Interviewer: What is the starting design, and how does it sit on its target?

The target, a stress responsive A/B barrel domain from Thorsellia: MIRHIVLFRLHEFADGFDKNTNIERVKAALLACKSLPGIEKFEVITAKDGLEATMDVLLDTVFTDKSALDAYQVAPIHQEAVELIGKVRSARECFDYEI

The binder, a nanobody numbered sequentially along its chain: EVQLVESGGGLVQPGGSLRLSCAASGGISSSDDMGWFRQAPGKEREFVAAIKISDGTTAYADSVKGRFTISADNSKNTAYLQMNSLKPEDTAVYYCAKNSGRPEADWGQGTLVTVSS

The predicted pose of the binder on its target:
């Protein structure tokens, strides 16, 4: 299985919306991908008050194999999420590993 | 050098109005977002309003909806915040910001708005 972890930081405001609204827009767009085949885990986590977070959105996913991850990345619903995130993120970090 | 300079702050009574201006010496591009934030003493900076220059899409904090209006005049390289029905809770330093797509926004120095009887 492949674990795919992505962290995003968002601009204070972008695309005509404030950061908190954009966090919810990004979360909704990512969660729309949860129904794609080959996904074992799909969690979207945002910062909690009182805990340290230098990034705004955590995507924590597990795919059955590399082929499922590759299919996810080219899926039209994922491309819609990528387009939105590209308008509003200020940083992206990614870490994939085999489990 | 790109600078944002706010003006129009001052002392006003509750229920009054002020118009803030933000002059962007580096200009305002159609790909920019312009925004207003505020910081009251002892509080964190909070979002007030934003405008997407390309299509005029706007957003407002719930605390100011229906009272404040953001606008921009690209020919004057200026963004505005019209503040109506002002309340003591609106007392803060108001900051203009520009998001041009770089990781860090550009920020002005701020203009003080005091709402007091």

Designer: It sits on the target loop from H11 to D18. Binder residues D33, F37, A50, A97 and N99 surround target F13, while binder K52 pairs with target D15 and binder F47 meets target D18. All structures and binding effects here are computed, and none has been tested experimentally.

Interviewer: Binder G101, in CDR3, grazes target H11. Is binding lower or higher after G101M?

Designer: Much lower, by prediction. The mutant cannot be placed reliably on the target. The loop may need glycine's flexibility or small size.

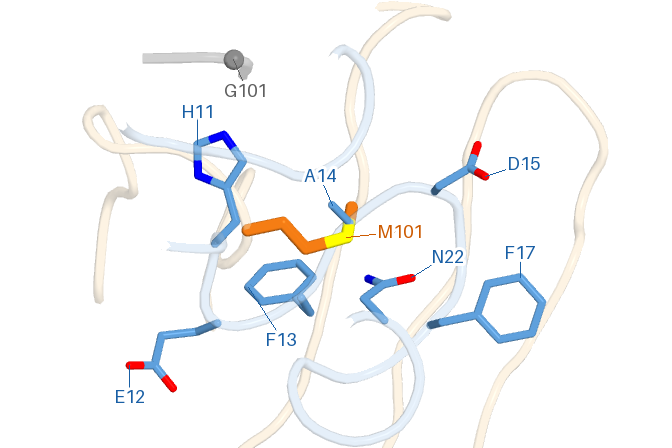
G101M laid onto the parent's pose near target H11 and F13, with the old side chain gray, the new one orange and target residues blue. Dashes in these pictures mark polar contacts in a single prediction; a bond that most other predictions lack is treated as absent in the text.

Interviewer: Binder A59, in CDR2, brushes target G16, F17 and D18. Does A59N weaken or strengthen binding?

Designer: It is predicted to strengthen it. Asparagine rests against target F17, probably because it reaches farther than alanine. A59N joins the parent sequence, the best design so far.

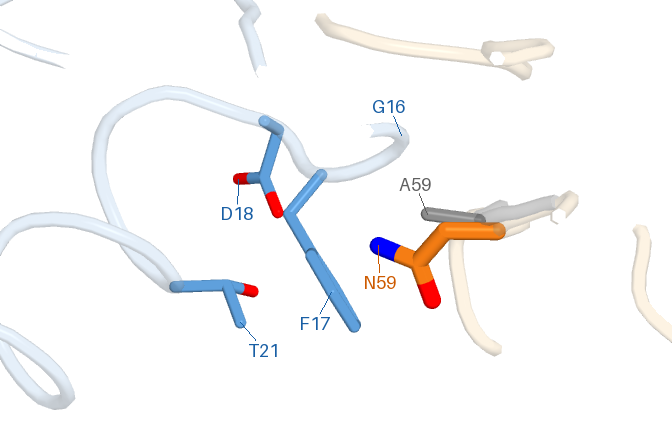
A59N beside target G16, F17 and D18.

Interviewer: Binder P103, in CDR3, lightly contacts target H11 and S90. Does P103V compromise recognition?

Designer: No, predicted recognition is about the same. Valine makes the same faint contacts, suggesting that proline's ring is dispensable here. The parent sequence keeps P103.

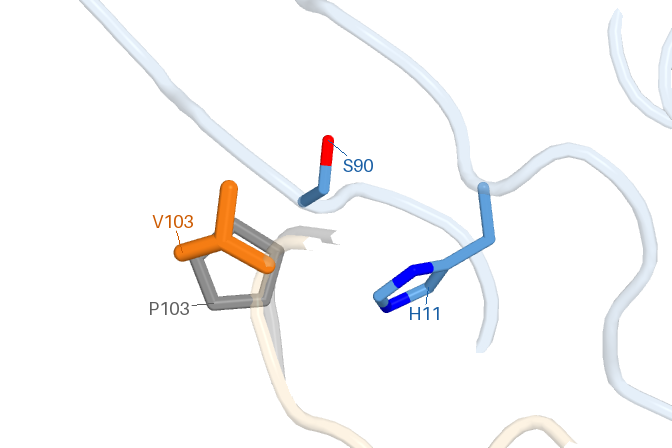
P103V beside target H11 and S90.

Interviewer: Binder N99, in CDR3, lies against target H11 and F13 and hydrogen-bonds to the F13 backbone. Does the N99S mutant bind more tightly than the parent sequence?

Designer: No, modelled binding is far weaker. Serine keeps the bond and contact with F13 but loses H11. It seems too short to serve both residues.

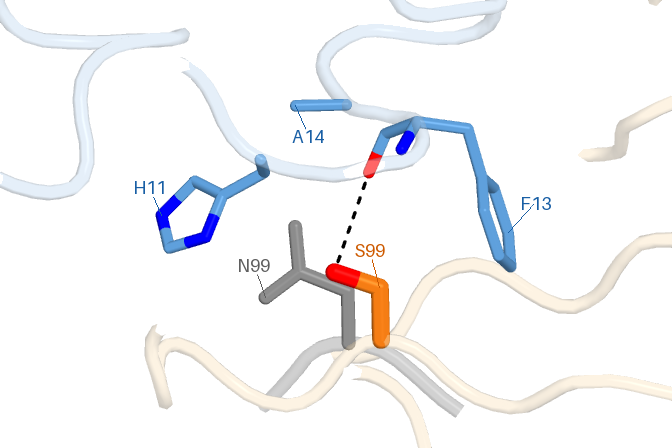
N99S beside target H11 and F13.

Interviewer: Binder N59 now rests on target F17. How does N59W affect recognition?

Designer: Predicted recognition suffers greatly, and no dependable binding arrangement emerges. A position that accepts alanine and asparagine may lack room for tryptophan's double ring.

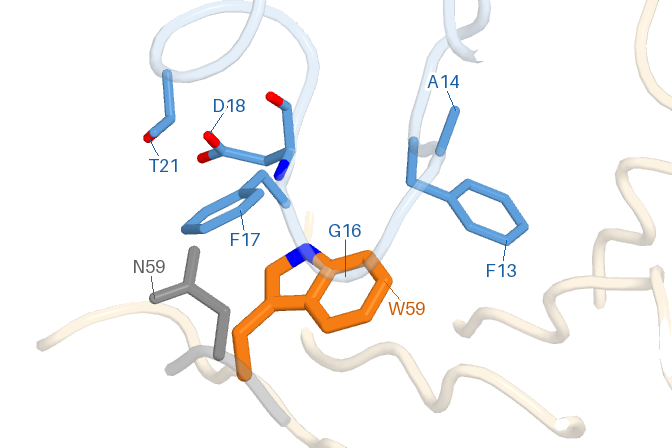
N59W near target G16, F17 and D18.

Interviewer: Binder K52, in CDR2, forms a salt bridge with target D15, though it also lies near the positive target K87. Is binding lower or higher after K52T?

Designer: Far lower, in the prediction. Threonine only skims target D15 and G16, and binder D33 loses its bond to the G16 backbone. The salt bridge apparently outweighs any repulsion from K87.

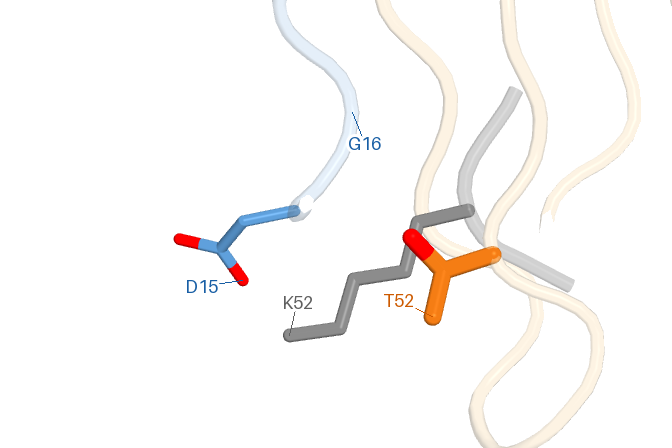
K52T beside target D15 and G16.

Interviewer: Binder G35, in CDR1, has marginal contact with target F13. Does G35F weaken or strengthen binding?

Designer: It is expected to weaken it sharply. The complex no longer takes a well-defined shape. The added ring may occupy space that target F13 needs.

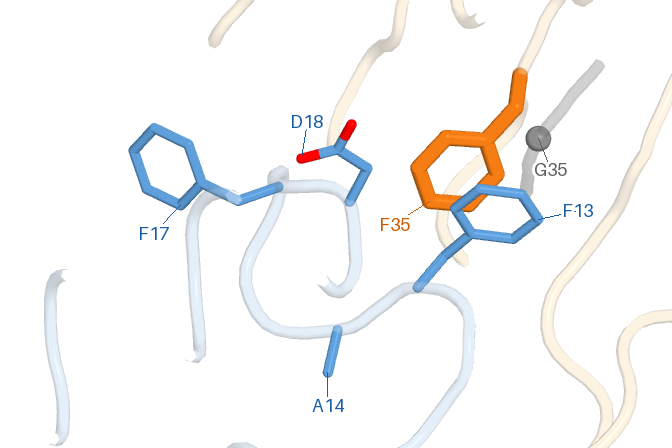
G35F near target F13 and A14.

Interviewer: Its neighbour, binder M34, also just grazes target F13. Does M34L compromise recognition?

Designer: Yes, predicted recognition falls. Leucine makes the same light contact, so the interface doesn't explain the drop. This position usually faces a nanobody's core, so the effect may be internal.

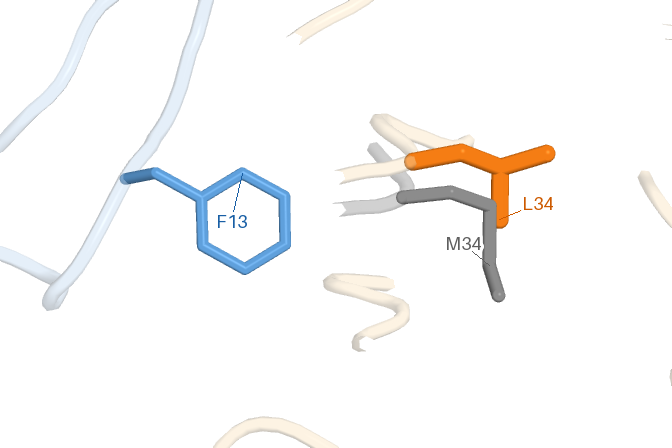
M34L near target F13.

Interviewer: Binder A105, in CDR3, hardly reaches target F13. Does the A105E mutant bind more tightly than the parent sequence?

Designer: Yes, it is predicted to. Glutamate fits against target H11, E12 and F13, and hydrogen-bonds to H11 and the E12 backbone. Binder F37 also regains contact with target E12, and binder K52 is no longer close to target K87. A longer side chain tipped with hydrogen-bond acceptors seems to suit this end of the loop. A105E joins A59N in the parent sequence.

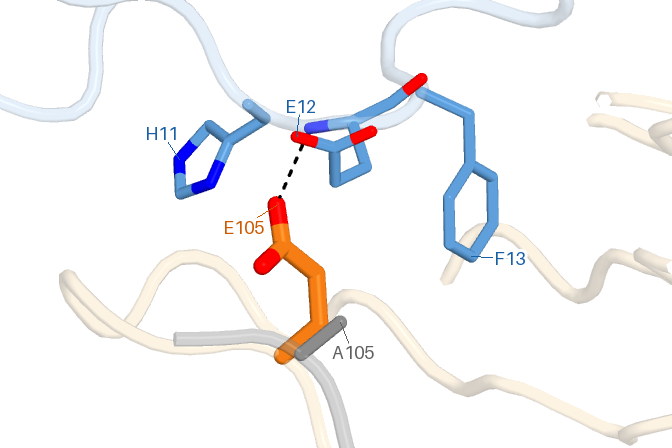
A105E beside target H11, E12 and F13.

Interviewer: Back to binder N99, which contacts target H11 and F13 and bonds to the F13 backbone. What does N99K do to recognition?

Designer: Recognition suffers in the model. Lysine touches target H11, F13 and A14 and bonds to the target K87 backbone. Binder D33 gains contact with target D15, and binder N59 bonds to the target G16 backbone. But the bond to F13 is gone, and these additions apparently cannot replace it.

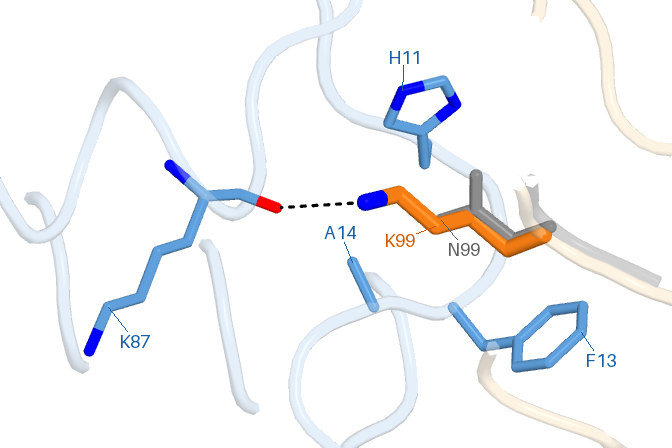
N99K among target H11, F13, A14 and K87.

Interviewer: Binder M34 still only brushes target F13. Is binding lower or higher after M34Y?

Designer: Lower, as computed. Tyrosine's contact is just as faint, so again the contacts offer no explanation. Methionine may fit the binder's interior better than either a branched or an aromatic side chain.

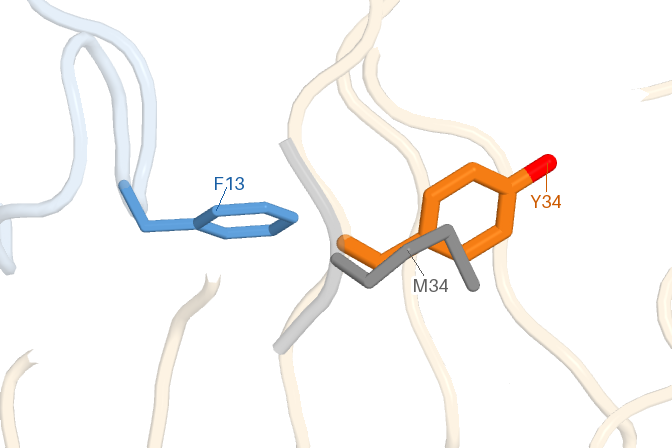
M34Y near target F13.

Interviewer: In the current parent sequence, binder A50 in CDR2 only skims target F13 and G16. Does A50V weaken or strengthen binding?

Designer: It strengthens predicted binding. Valine nestles against target F13, G16 and F17, and binder N59 gains a hydrogen bond to the G16 backbone. The two extra methyl groups probably fill a gap beside the phenylalanines. A50V enters the parent sequence.

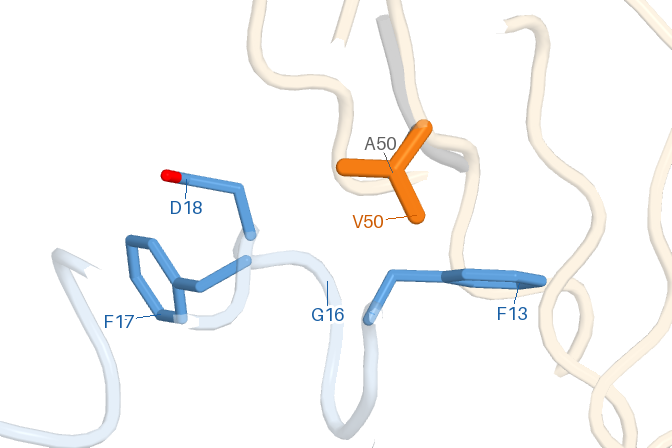
A50V beside target F13, G16 and F17.

Interviewer: Binder N99 retains its contacts with target H11 and F13 and its backbone bond. Does N99I compromise recognition?

Designer: Yes, severely, by prediction. Isoleucine touches both residues, but its side chain cannot hydrogen-bond. Binder E105 also loses its close fit against target E12 and F13, although binder D33 gains contact with target D15. Of the residues tried at 99, only asparagine both reaches H11 and bonds to F13, which may explain its advantage.

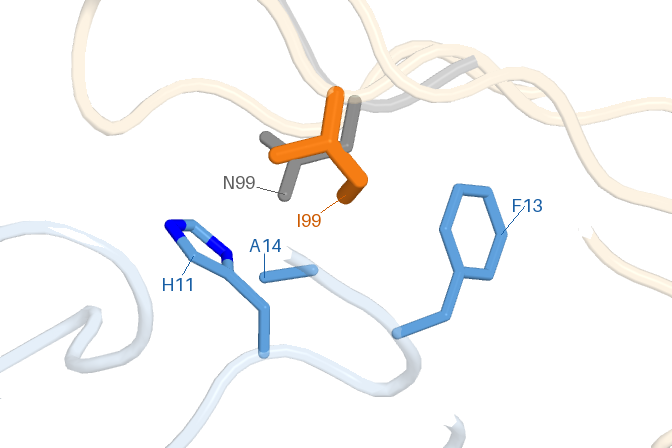
N99I beside target H11 and F13.

Interviewer: Binder D33, in CDR1, lies against target F13 and A14 and hydrogen-bonds to the backbone of D15 and G16. Does the D33L mutant bind more tightly than the parent sequence?

Designer: No, expected binding is far weaker, with no trustworthy placement on the target. Leucine is roughly similar in shape but lacks the oxygens that probably anchor the target's backbone.

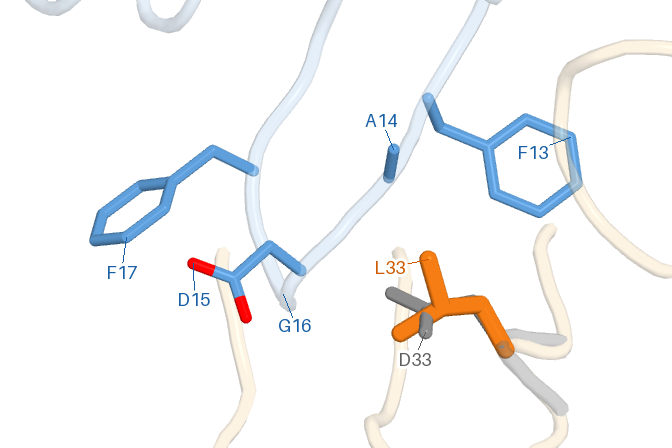
D33L laid onto the parent's pose near target F13, A14, D15 and G16.

Interviewer: Binder E105 contacts target H11, E12 and F13, with hydrogen bonds to the first two. How does E105I affect recognition?

Designer: Modelled recognition suffers. Isoleucine keeps contact with H11 and F13 but loses E12 and both bonds, while binder D33 picks up target D15. Since alanine also trails glutamate, the polar tip probably matters beyond bulk alone.

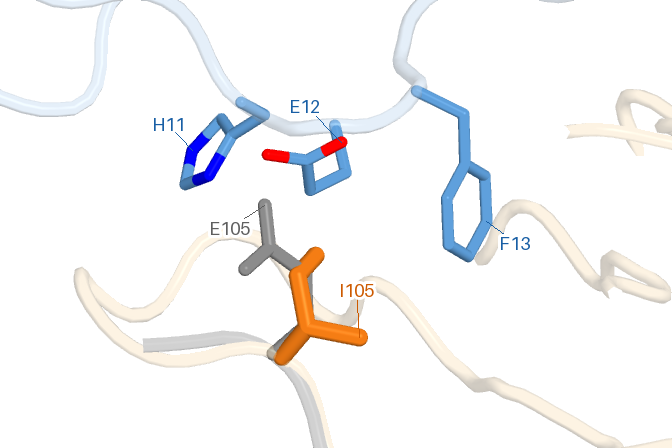
E105I beside target H11, E12 and F13.

Interviewer: Binder G35 remains at the edge of target F13. Is binding lower or higher after G35R?

Designer: Predicted binding is far lower, and the binder's position becomes uncertain. Arginine and phenylalanine differ in chemistry but are both large, which suggests a shortage of space.

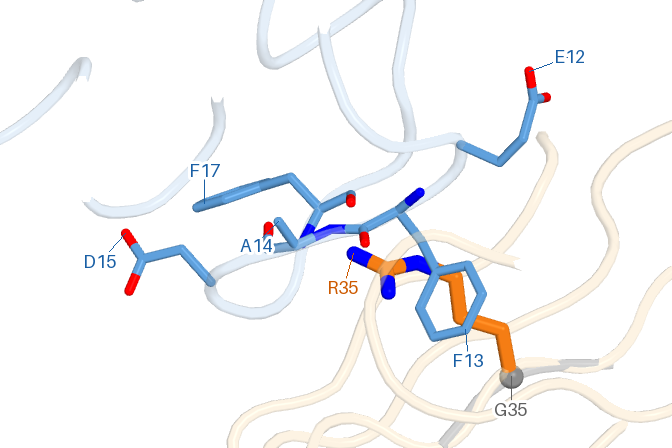
G35R laid onto the parent's pose near target E12, F13 and A14.

Interviewer: Binder K52 still forms its salt bridge with target D15. With E105 and V50 now present, does K52T weaken or strengthen binding?

Designer: It again weakens predicted binding greatly. Threonine bonds to the target G16 backbone, but the salt bridge disappears, and binder D33 loses its own G16 bond and its contact with target A14. In both backgrounds, lysine seems to hold D15 and help keep D33 in place.

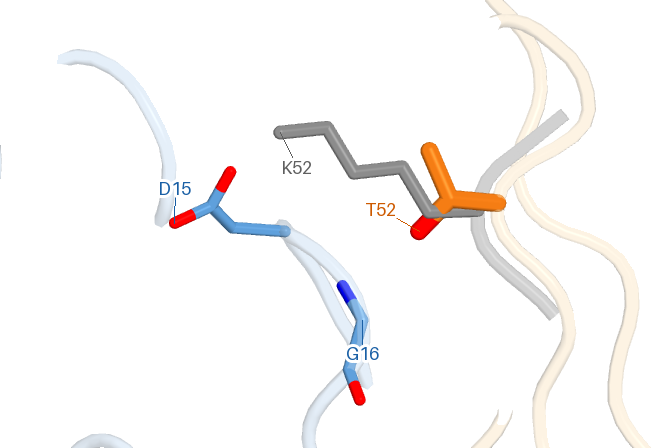
K52T beside target D15 and G16.

Interviewer: Which design comes out best overall?

Designer: The one carrying A50V+A59N+A105E. Its modelled interface is well defined, and it is predicted to bind far better than the starting design.

Its sequence: EVQLVESGGGLVQPGGSLRLSCAASGGISSSDDMGWFRQAPGKEREFVAVIKISDGTTNYADSVKGRFTISADNSKNTAYLQMNSLKPEDTAVYYCAKNSGRPEEDWGQGTLVTVSS

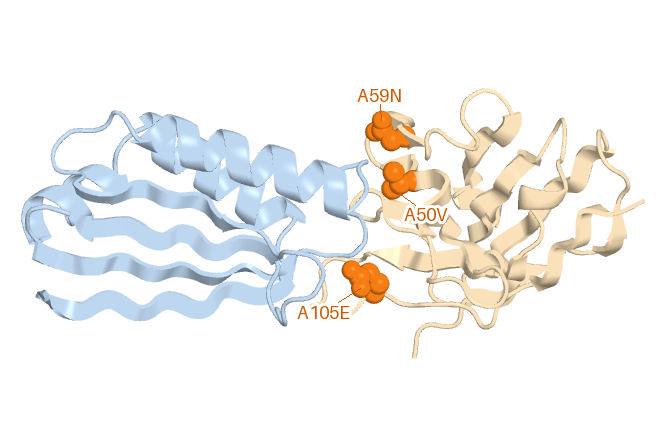
The whole final complex, with the target pale blue, the binder pale orange and the side chains that differ from the start as orange spheres.

Interviewer: So what does this target want from a binder?

Designer: The predictions favor enclosing target F13 while hydrogen-bonding to the loop around it. On the binder, that means aspartate at 33 for the backbone of D15 and G16, lysine at 52 for the D15 charge, asparagine at 99 for H11 and the F13 backbone, and glutamate at 105 for H11 and the E12 backbone. A compact hydrophobic valine at 50 and a modest polar asparagine at 59 fit beside target G16 and F17. Binder F37, F47, A97 and W107 supply further contacts, though no edit probes them.

The predictions also favor keeping glycine at 35 and 101 and methionine at 34, while 103 tolerates valine. They argue against bulky side chains at 35, 59 and 101, against removing the charge at 52, and against trading the hydrogen bonds at 33, 99 or 105 for hydrophobic contact.